# Side-chain choices in a nanobody against a NifU N-terminal domain protein

Target, a NIF system FeS cluster assembly NifU N-terminal domain-containing protein: MTGYEEVILDHWRHPRNKGRLPSPDASAVEANPLCGDVVRIELAIHDGRVHDVRFEGEGCAISLAAASLLTELVQGKSVAEAAAVTDEALLSALGGVVRTRLSCALLPLRALRKALGATPHPRQ

Starting binder, a 116-residue nanobody: QLQLVESGGGLVQAGGSLRLSCTASGSAYTMGWFRQGPGKEREFVAVIYWRSGIEYYVDSVKGRFTISRDNAKNTLYLQMNSLKSEDTAVYYCAAKPSSDSEYFYWGKGTRVTVSS

Predicted structure:
């Protein structure tokens, strides 16, 4: 047994929405300094919705797979819906994560919440 | 195998600036800075990733320290502005040879002393 679920392996091998946005409305970086994991989430927000989302990162397979999956969960959602994604929802979508890997798995969600808190100026 | 040589440390008054350099003997995937203050454990300061260019800083140095790199020279820099006595430490360059490794190679460190 590898210790990874099929979802994690799929998203690690075939990351979705990896890259940069040319002019993101919001961007945030989070890291696990002791592990060396780093994830950046960039958002394009149109009419209160996540029109586009991209991630970049480096680190363990779980953090990168979680970032990939998270971008799929929030693409096209309202900002409120994206902000409502819980730790439990992400962990369940990954197929479960052992306790010692929780900080790796939740790193992208920390970055997303930070980016959503830095949501760009109102329409004015 | 990968060797890291830091330079640029010294004595500076609070509010002053220093620029640290770290030259790597070969290409590194991720490079960063850690520090160890008197009587403290080594702590993370800043990291930069070569491929993505992502920079990340510990909160206590945000807005004061800037990490950068020169890929042609395999050299990492840390520009330290508005220095505080709390920044007094031995500063270590660290590098990973691959994206899945923890920080694996360490320099010998360069000492920074911030006098009040």

The nanobody sits on target strands that include Val29 to Ala31, Val38, Arg40, Glu56 and Glu58, beside loops at Pro33 to Cys35 and Gly59 to Cys60. The site mixes small hydrophobic side chains with acidic ones. Numbering runs sequentially along each chain, without an antibody scheme.

All structures and effects of substitutions here are computed rather than measured. Each variant is made from the best design so far, and its substitutions carry forward only where I say so.

## The strand face and the CDR loops

The first variant combines Y29N, Y56V and D100S. Binder Tyr29 rests on target Glu58, Tyr56 lies across target Val29, Glu30 and Ala31, and Asp100 has no lasting contact. Computationally, it binds less favorably than the starting design, and it cannot be placed reliably on the target. Losing two aromatic surfaces is a plausible cause, though the substitutions cannot be separated.

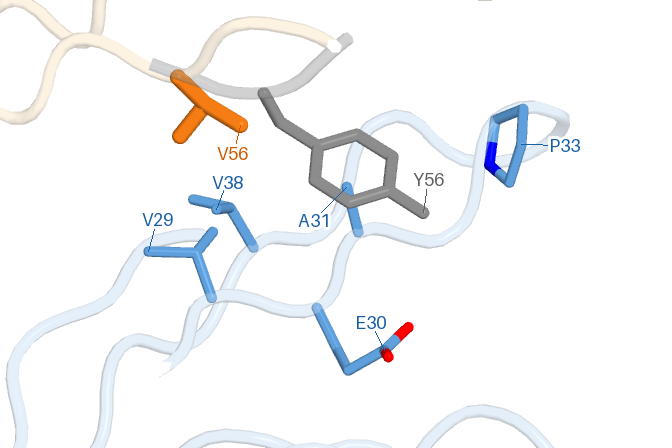
Y56V near target Val29, Glu30 and Ala31, with the old side chain in gray, the new one in orange and target residues in blue. Dashes in these pictures mark polar contacts in a single prediction; only those that persist from model to model count as bonds in the text.

Next come W50L and R51K in CDR2, where neither original residue holds a steady contact. The predicted grip on the target tightens, and both are kept. Leu50 grazes target Glu58, and Lys51 makes a backbone hydrogen bond to it. Binder Tyr29 and Lys96 also gain hydrogen bonds to the target backbone, at Gly59 and Cys35 respectively, so the loops may be settling differently.

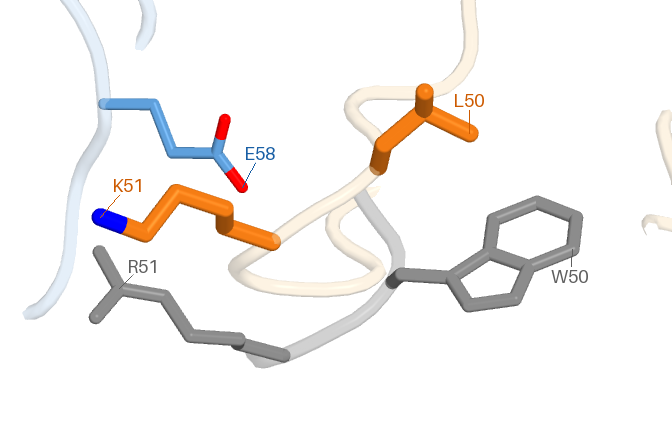
W50L and R51K beside target Glu58.

K51R restores arginine in place of the lysine with that backbone bond to Glu58. The modelled interface is about as good as that of the best design so far, and Lys51 stays. Arg51 only brushes Glu58, so the bond seems dispensable. This variant is simply the start plus W50L, which points to the leucine as the source of the earlier gain.

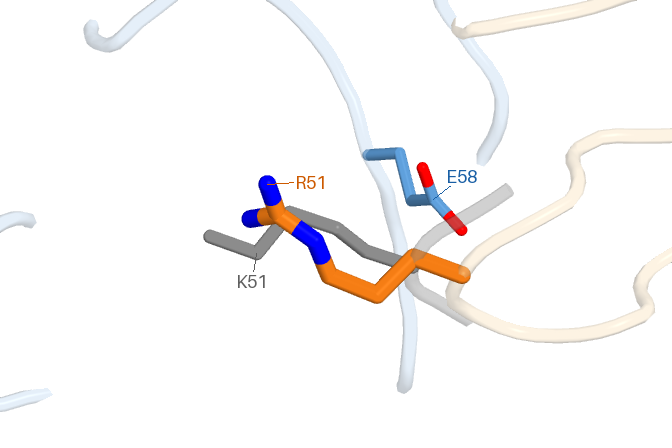
K51R beside target Glu58.

In CDR3, P97V and Y103N replace two residues with no stable target contact. It would seem that they leave predicted affinity where it was, and they are not adopted here. Neither new side chain engages the target. Binder Lys96 loses its hydrogen bond to target Cys35, apparently at little cost.

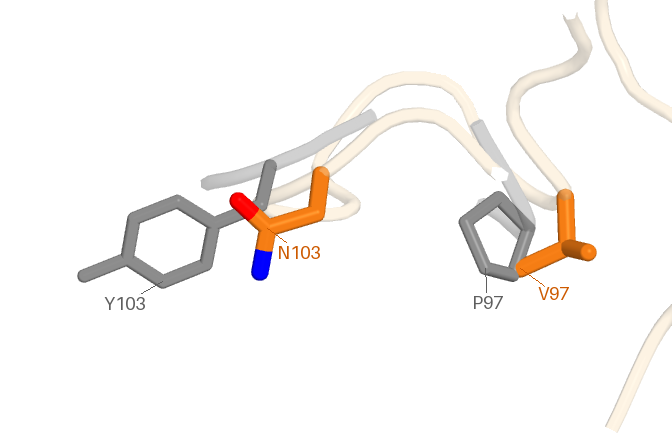
P97V and Y103N, with no target residue close enough to draw.

K51W puts a large indole in place of the lysine whose backbone bond reaches target Glu58. With this substitution, binding is expected to weaken sharply, and no reliable pose emerges. Since lysine and arginine both serve, the position may need flexibility or positive charge next to the acidic target surface.

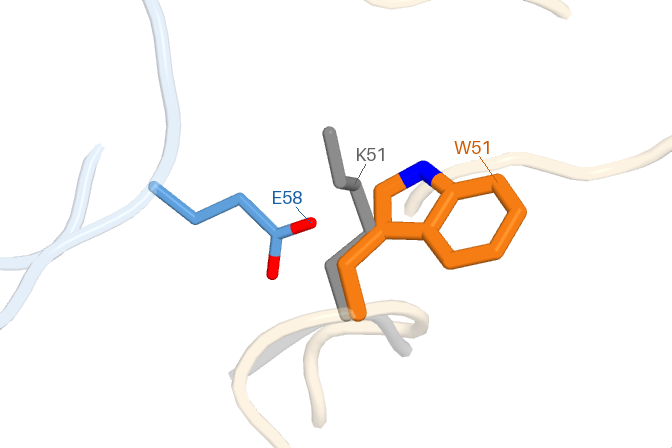
K51W beside target Glu58.

## Around target Cys35 and Glu58

Y49L, S52N and F104G arrive together. Binder Tyr49 covers target Gly36, Asp37, Val38 and Glu58 and hydrogen bonds to the Asp37 backbone. Ser52 sits against Glu58 with backbone and side-chain hydrogen bonds, while Phe104 leans on target Pro33 and Leu34. This variant is predicted to stick far worse than the best design so far. Its placement is uncertain, and with three contact points altered, none can take the blame alone.

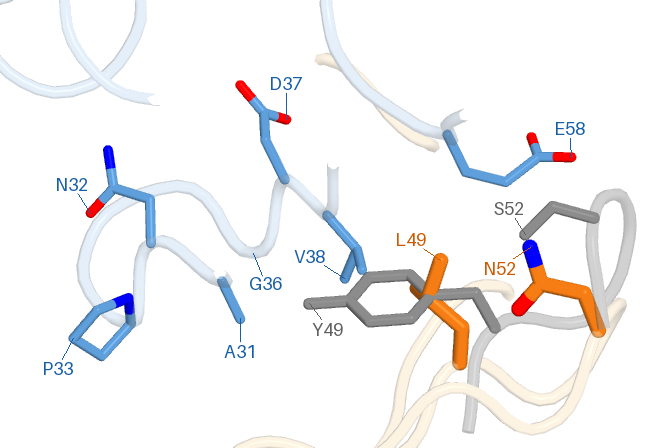
Y49L and S52N near target Gly36, Asp37, Val38 and Glu58.

The pair Y29R and S52D changes two binder residues that touch target Glu58, with Tyr29 also bonding to the target's Gly59 backbone. Computed binding is much less favorable, with no convincing arrangement of the complex. Asp52 would put a carboxylate beside Glu58, so repulsion is a reasonable guess, although losing the Tyr29 ring could matter too.

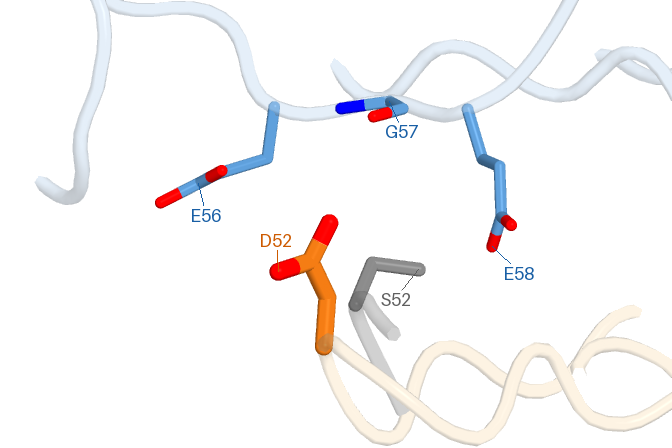
S52D beside target Glu56, Gly57 and Glu58.

K96R keeps the charge of a CDR3 lysine that hydrogen bonds to the backbone of target Cys35. The modelled grip loosens. Yet Arg96 bonds to the backbone of both Leu34 and Cys35 and presses against Cys35 and Gly36. These contacts do not explain the loss, a reminder that touching more of the target need not help.

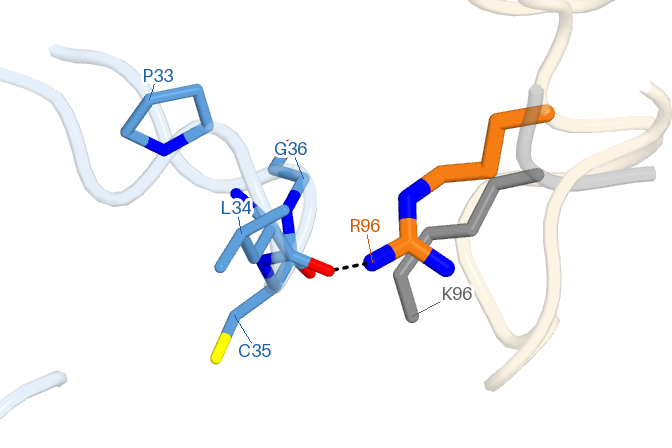
K96R beside target Pro33, Leu34, Cys35 and Gly36.

S52Y swaps the small serine bonded to target Glu58 for a ring that also carries a hydroxyl. The predicted interface is much worse than that of the best design so far, and the binder finds no dependable position. Tyrosine holds its hydroxyl much farther from the backbone, so it probably crowds the site without reproducing the serine's bond.

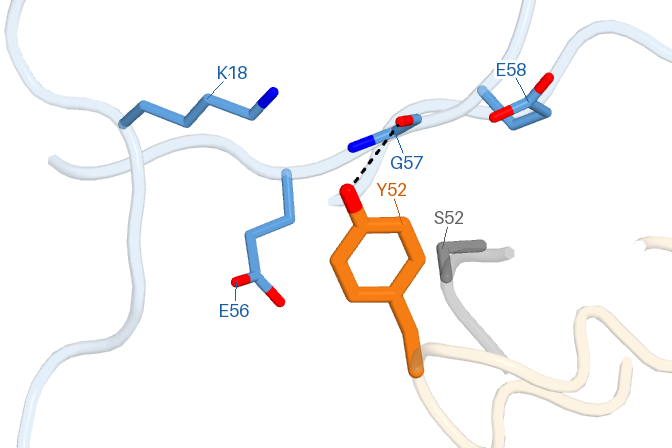
S52Y near target Lys18, Glu56, Gly57 and Glu58.

Y49V shortens the binder residue spanning target Gly36 to Val38 and Glu58. This appears to leave computed affinity far lower, again without a trustworthy pose. Valine is hydrophobic, but it presumably lacks the reach and flat face that let tyrosine lie over the exposed backbone around a glycine.

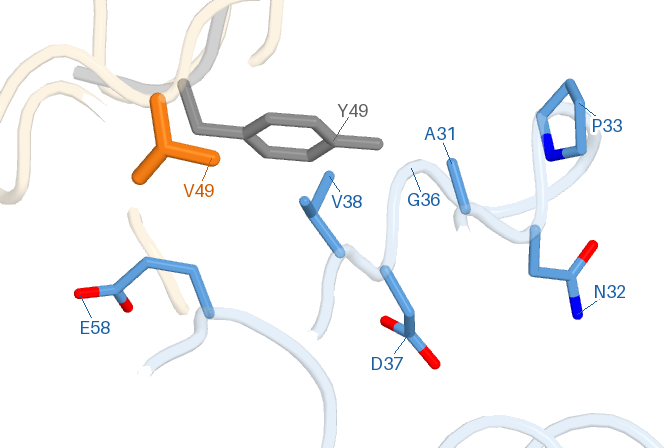
Y49V near target Gly36, Asp37, Val38 and Glu58.

## The loop margins and the Val29 strand

T30S in CDR1 is now combined with P97V and Y103N. None of the three original residues contacts the target steadily. The variant is predicted to stick far better than the best design so far, and all three substitutions are kept.

The new residues make no steady contact either, but other contacts shift. Binder Tyr29 gains contact with target Gly36, Tyr49 stops resting on Asp37 and Glu58, and Lys96 moves its hydrogen bond from the Cys35 backbone to that of Leu34. Because P97V and Y103N were neutral together, T30S seems decisive, at least in their company. Removing threonine's methyl group may let the loops seat differently.

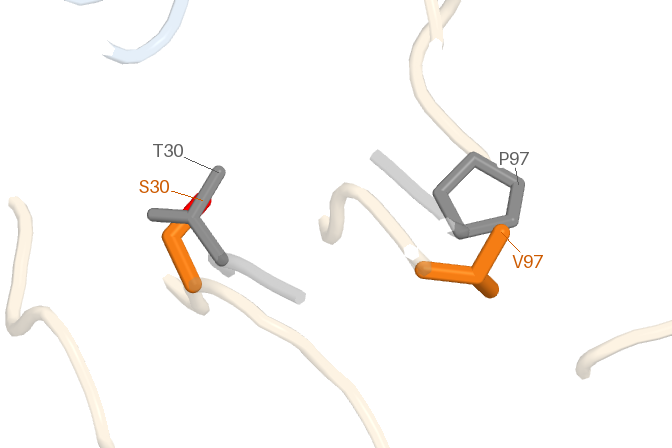
T30S and P97V, with no target residue near enough to be shown.

The next variant carries K51R, E55W and Y56L. Binder Lys51 now only skims target Glu58, and Glu55 skims Val29. Tyr56 covers target Val29, Glu30, Ala31 and Pro33 and hydrogen bonds to Glu30. With these substitutions, binding is expected to weaken greatly, and the pose becomes uncertain. Leucine cannot supply tyrosine's ring or hydroxyl, which makes Y56L a suspect, but the added tryptophan may contribute.

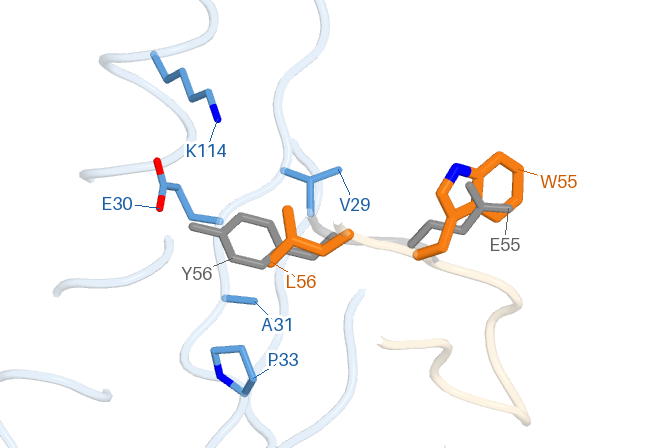
Y56L and E55W near target Val29, Glu30, Ala31 and Pro33.

A28T, K51R and V97I involve little direct contact: binder Ala28 and Val97 have no steady partner, and Lys51 lightly touches target Glu58. Computationally, this variant binds far less favorably. Contacts at all three positions are essentially unchanged and offer no explanation. As K51R was neutral earlier, extra bulk at 28 or 97 might be disturbing the loops.

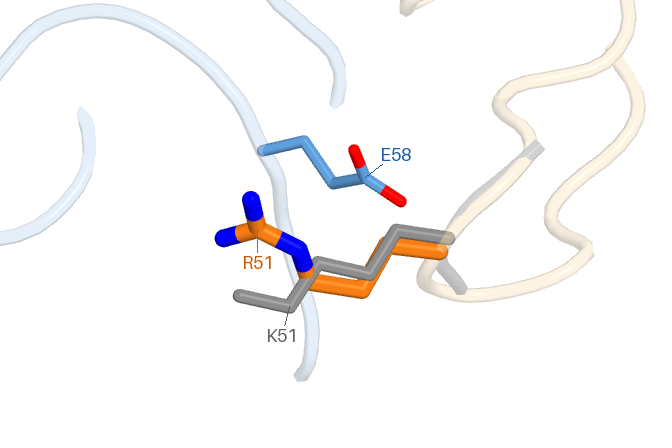
K51R beside target Glu58.

## Target Asp37 and the stretch from Glu56 to Cys60

S99Y enlarges a CDR3 serine that just reaches target Cys35. The predicted grip tightens, and Tyr99 is kept. Its ring lies against target Gly36, Asp37, Gly59 and Cys60, and it hydrogen bonds to Asp37, while binder Lys96 gives up its bond to Leu34. The glycines probably leave room for a flat ring to bridge the two target segments.

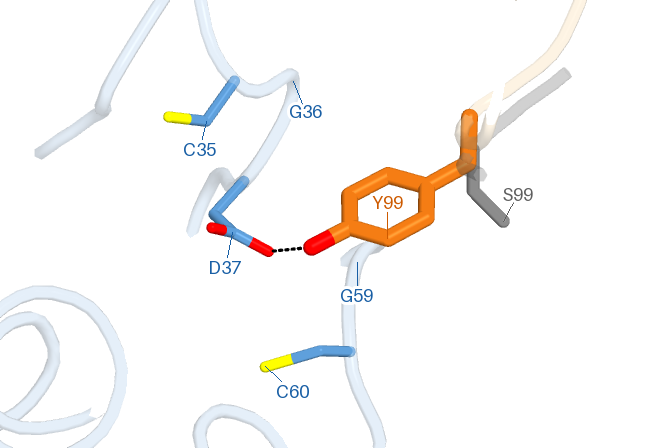
S99Y among target Cys35, Gly36, Asp37, Gly59 and Cys60.

S52A removes only the hydroxyl from the serine bonded to target Glu58. The modelled interface is worse than that of the best design so far. Ala52 retains the backbone bond and the packing but loses the side-chain bond. Elsewhere, binder Lys51 regains its backbone bond to Glu58, and Lys96 loses contact with target Gly36. Small size alone seems insufficient here, with the hydroxyl the likely missing piece.

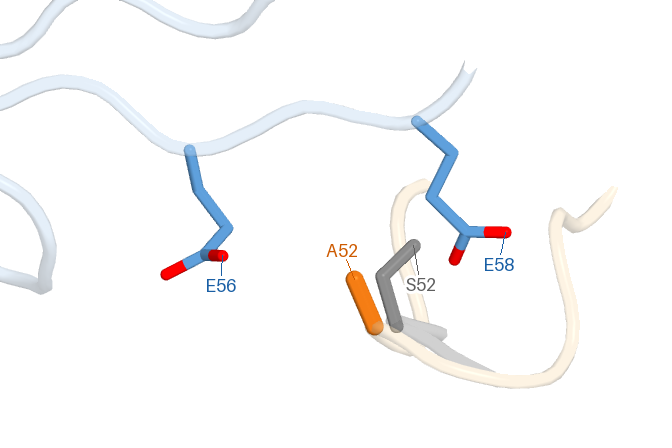
S52A beside target Glu56 and Glu58.

K51R is then paired with Y99R, changing the lysine that grazes target Glu58 and the tyrosine spanning Gly36, Asp37, Gly59 and Cys60. The pair seems to leave predicted affinity lower. Arg51 still grazes Glu58, and binder Lys96 recovers its bond to Leu34, but Arg99 engages only Gly59, through packing and a bond to its backbone. No salt bridge to Asp37 appears, so the charge probably fails to repay the lost ring.

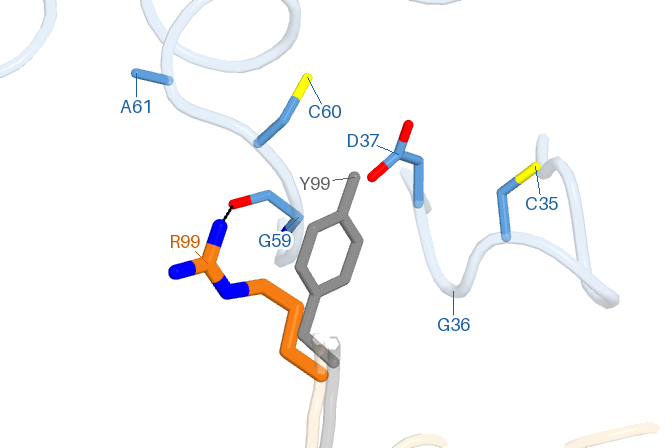
Y99R near target Gly36, Asp37, Gly59 and Cys60.

Another variant joins Y99R to S30N and I54M. Binder Tyr99 bridges the same two segments, Ser30 has no steady contact, and Ile54 nestles among target Val29, Val38, Arg40 and Glu56. If these are introduced, binding is expected to weaken markedly. Asn30 brushes target Pro33 and Gly36, Met54 trades Val29 for Gly57, and Arg99 merely rests on Gly59. The drop exceeds that of the previous Y99R variant, suggesting an added cost from S30N, I54M or both.

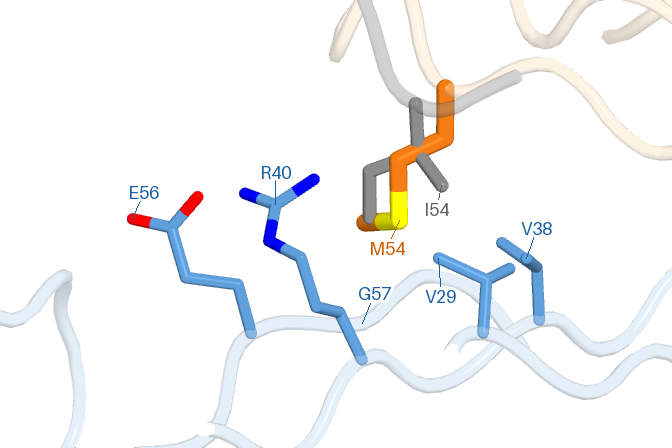
I54M among target Val29, Val38, Arg40, Glu56 and Gly57.

Y49I and Y99S replace two binder tyrosines, the first lying on target Gly36 and Val38, the second on Gly36, Asp37, Gly59 and Cys60. The variant is predicted to stick far worse than the best design so far and has no well-defined pose. Earlier designs docked with Ser99, so Y49I is the likelier cause, in line with the result for valine.

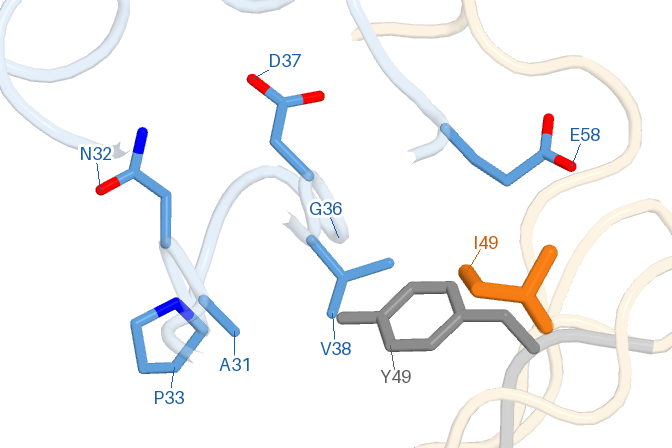
Y49I near target Gly36, Asp37, Val38 and Glu58.

## The whole interface

The best design overall carries T30S, W50L, R51K, P97V, S99Y and Y103N. It has a confidently modelled interface and is predicted to bind far better than the start.

Its sequence: QLQLVESGGGLVQAGGSLRLSCTASGSAYSMGWFRQGPGKEREFVAVIYLKSGIEYYVDSVKGRFTISRDNAKNTLYLQMNSLKSEDTAVYYCAAKVSYDSENFYWGKGTRVTVSS

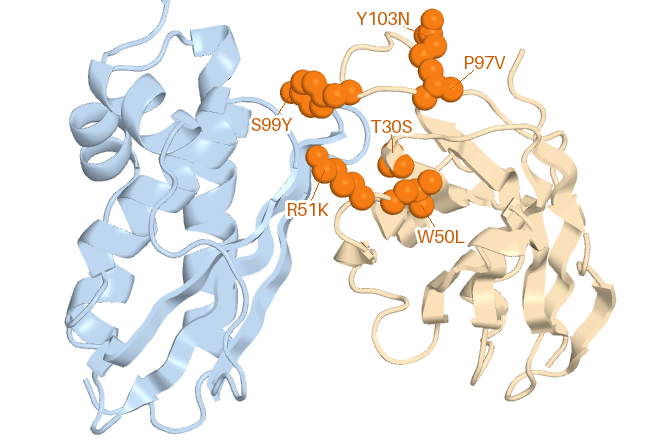
The final complex, with the target in pale blue, the binder in pale orange and side chains that differ from the start as orange spheres.

The predictions favor tyrosines laid over this target's small residues and exposed backbone. Binder Tyr49 covers target Gly36 and Val38, and Tyr99 bridges Gly36 and Asp37 to Gly59 and Cys60. Single substitutions support both. Tyr29, on target Gly36 and Glu58, and Tyr56, along the Val29 strand, also look worth keeping, though they were changed only in combinations. The same caveat applies to Ile54, on target Val29 and Val38, and to Phe104, which joins binder Phe34 and Phe44 around target Pro33 and Leu34.

Among the binder's polar positions, the models prefer serine at 52 to hydrogen bond with target Glu58, lysine over arginine at 96, and either of those basic residues at 51. They also favor the smaller Ser30 and Leu50, which seem to act indirectly. They argue against bulky rings at 51 or 52, short aliphatic residues at 49 and, less directly, an acid at 52 or arginine at 99. Acidic as the site is, the predicted gains seem to come from shape and well-placed hydroxyls, with no added positive charge.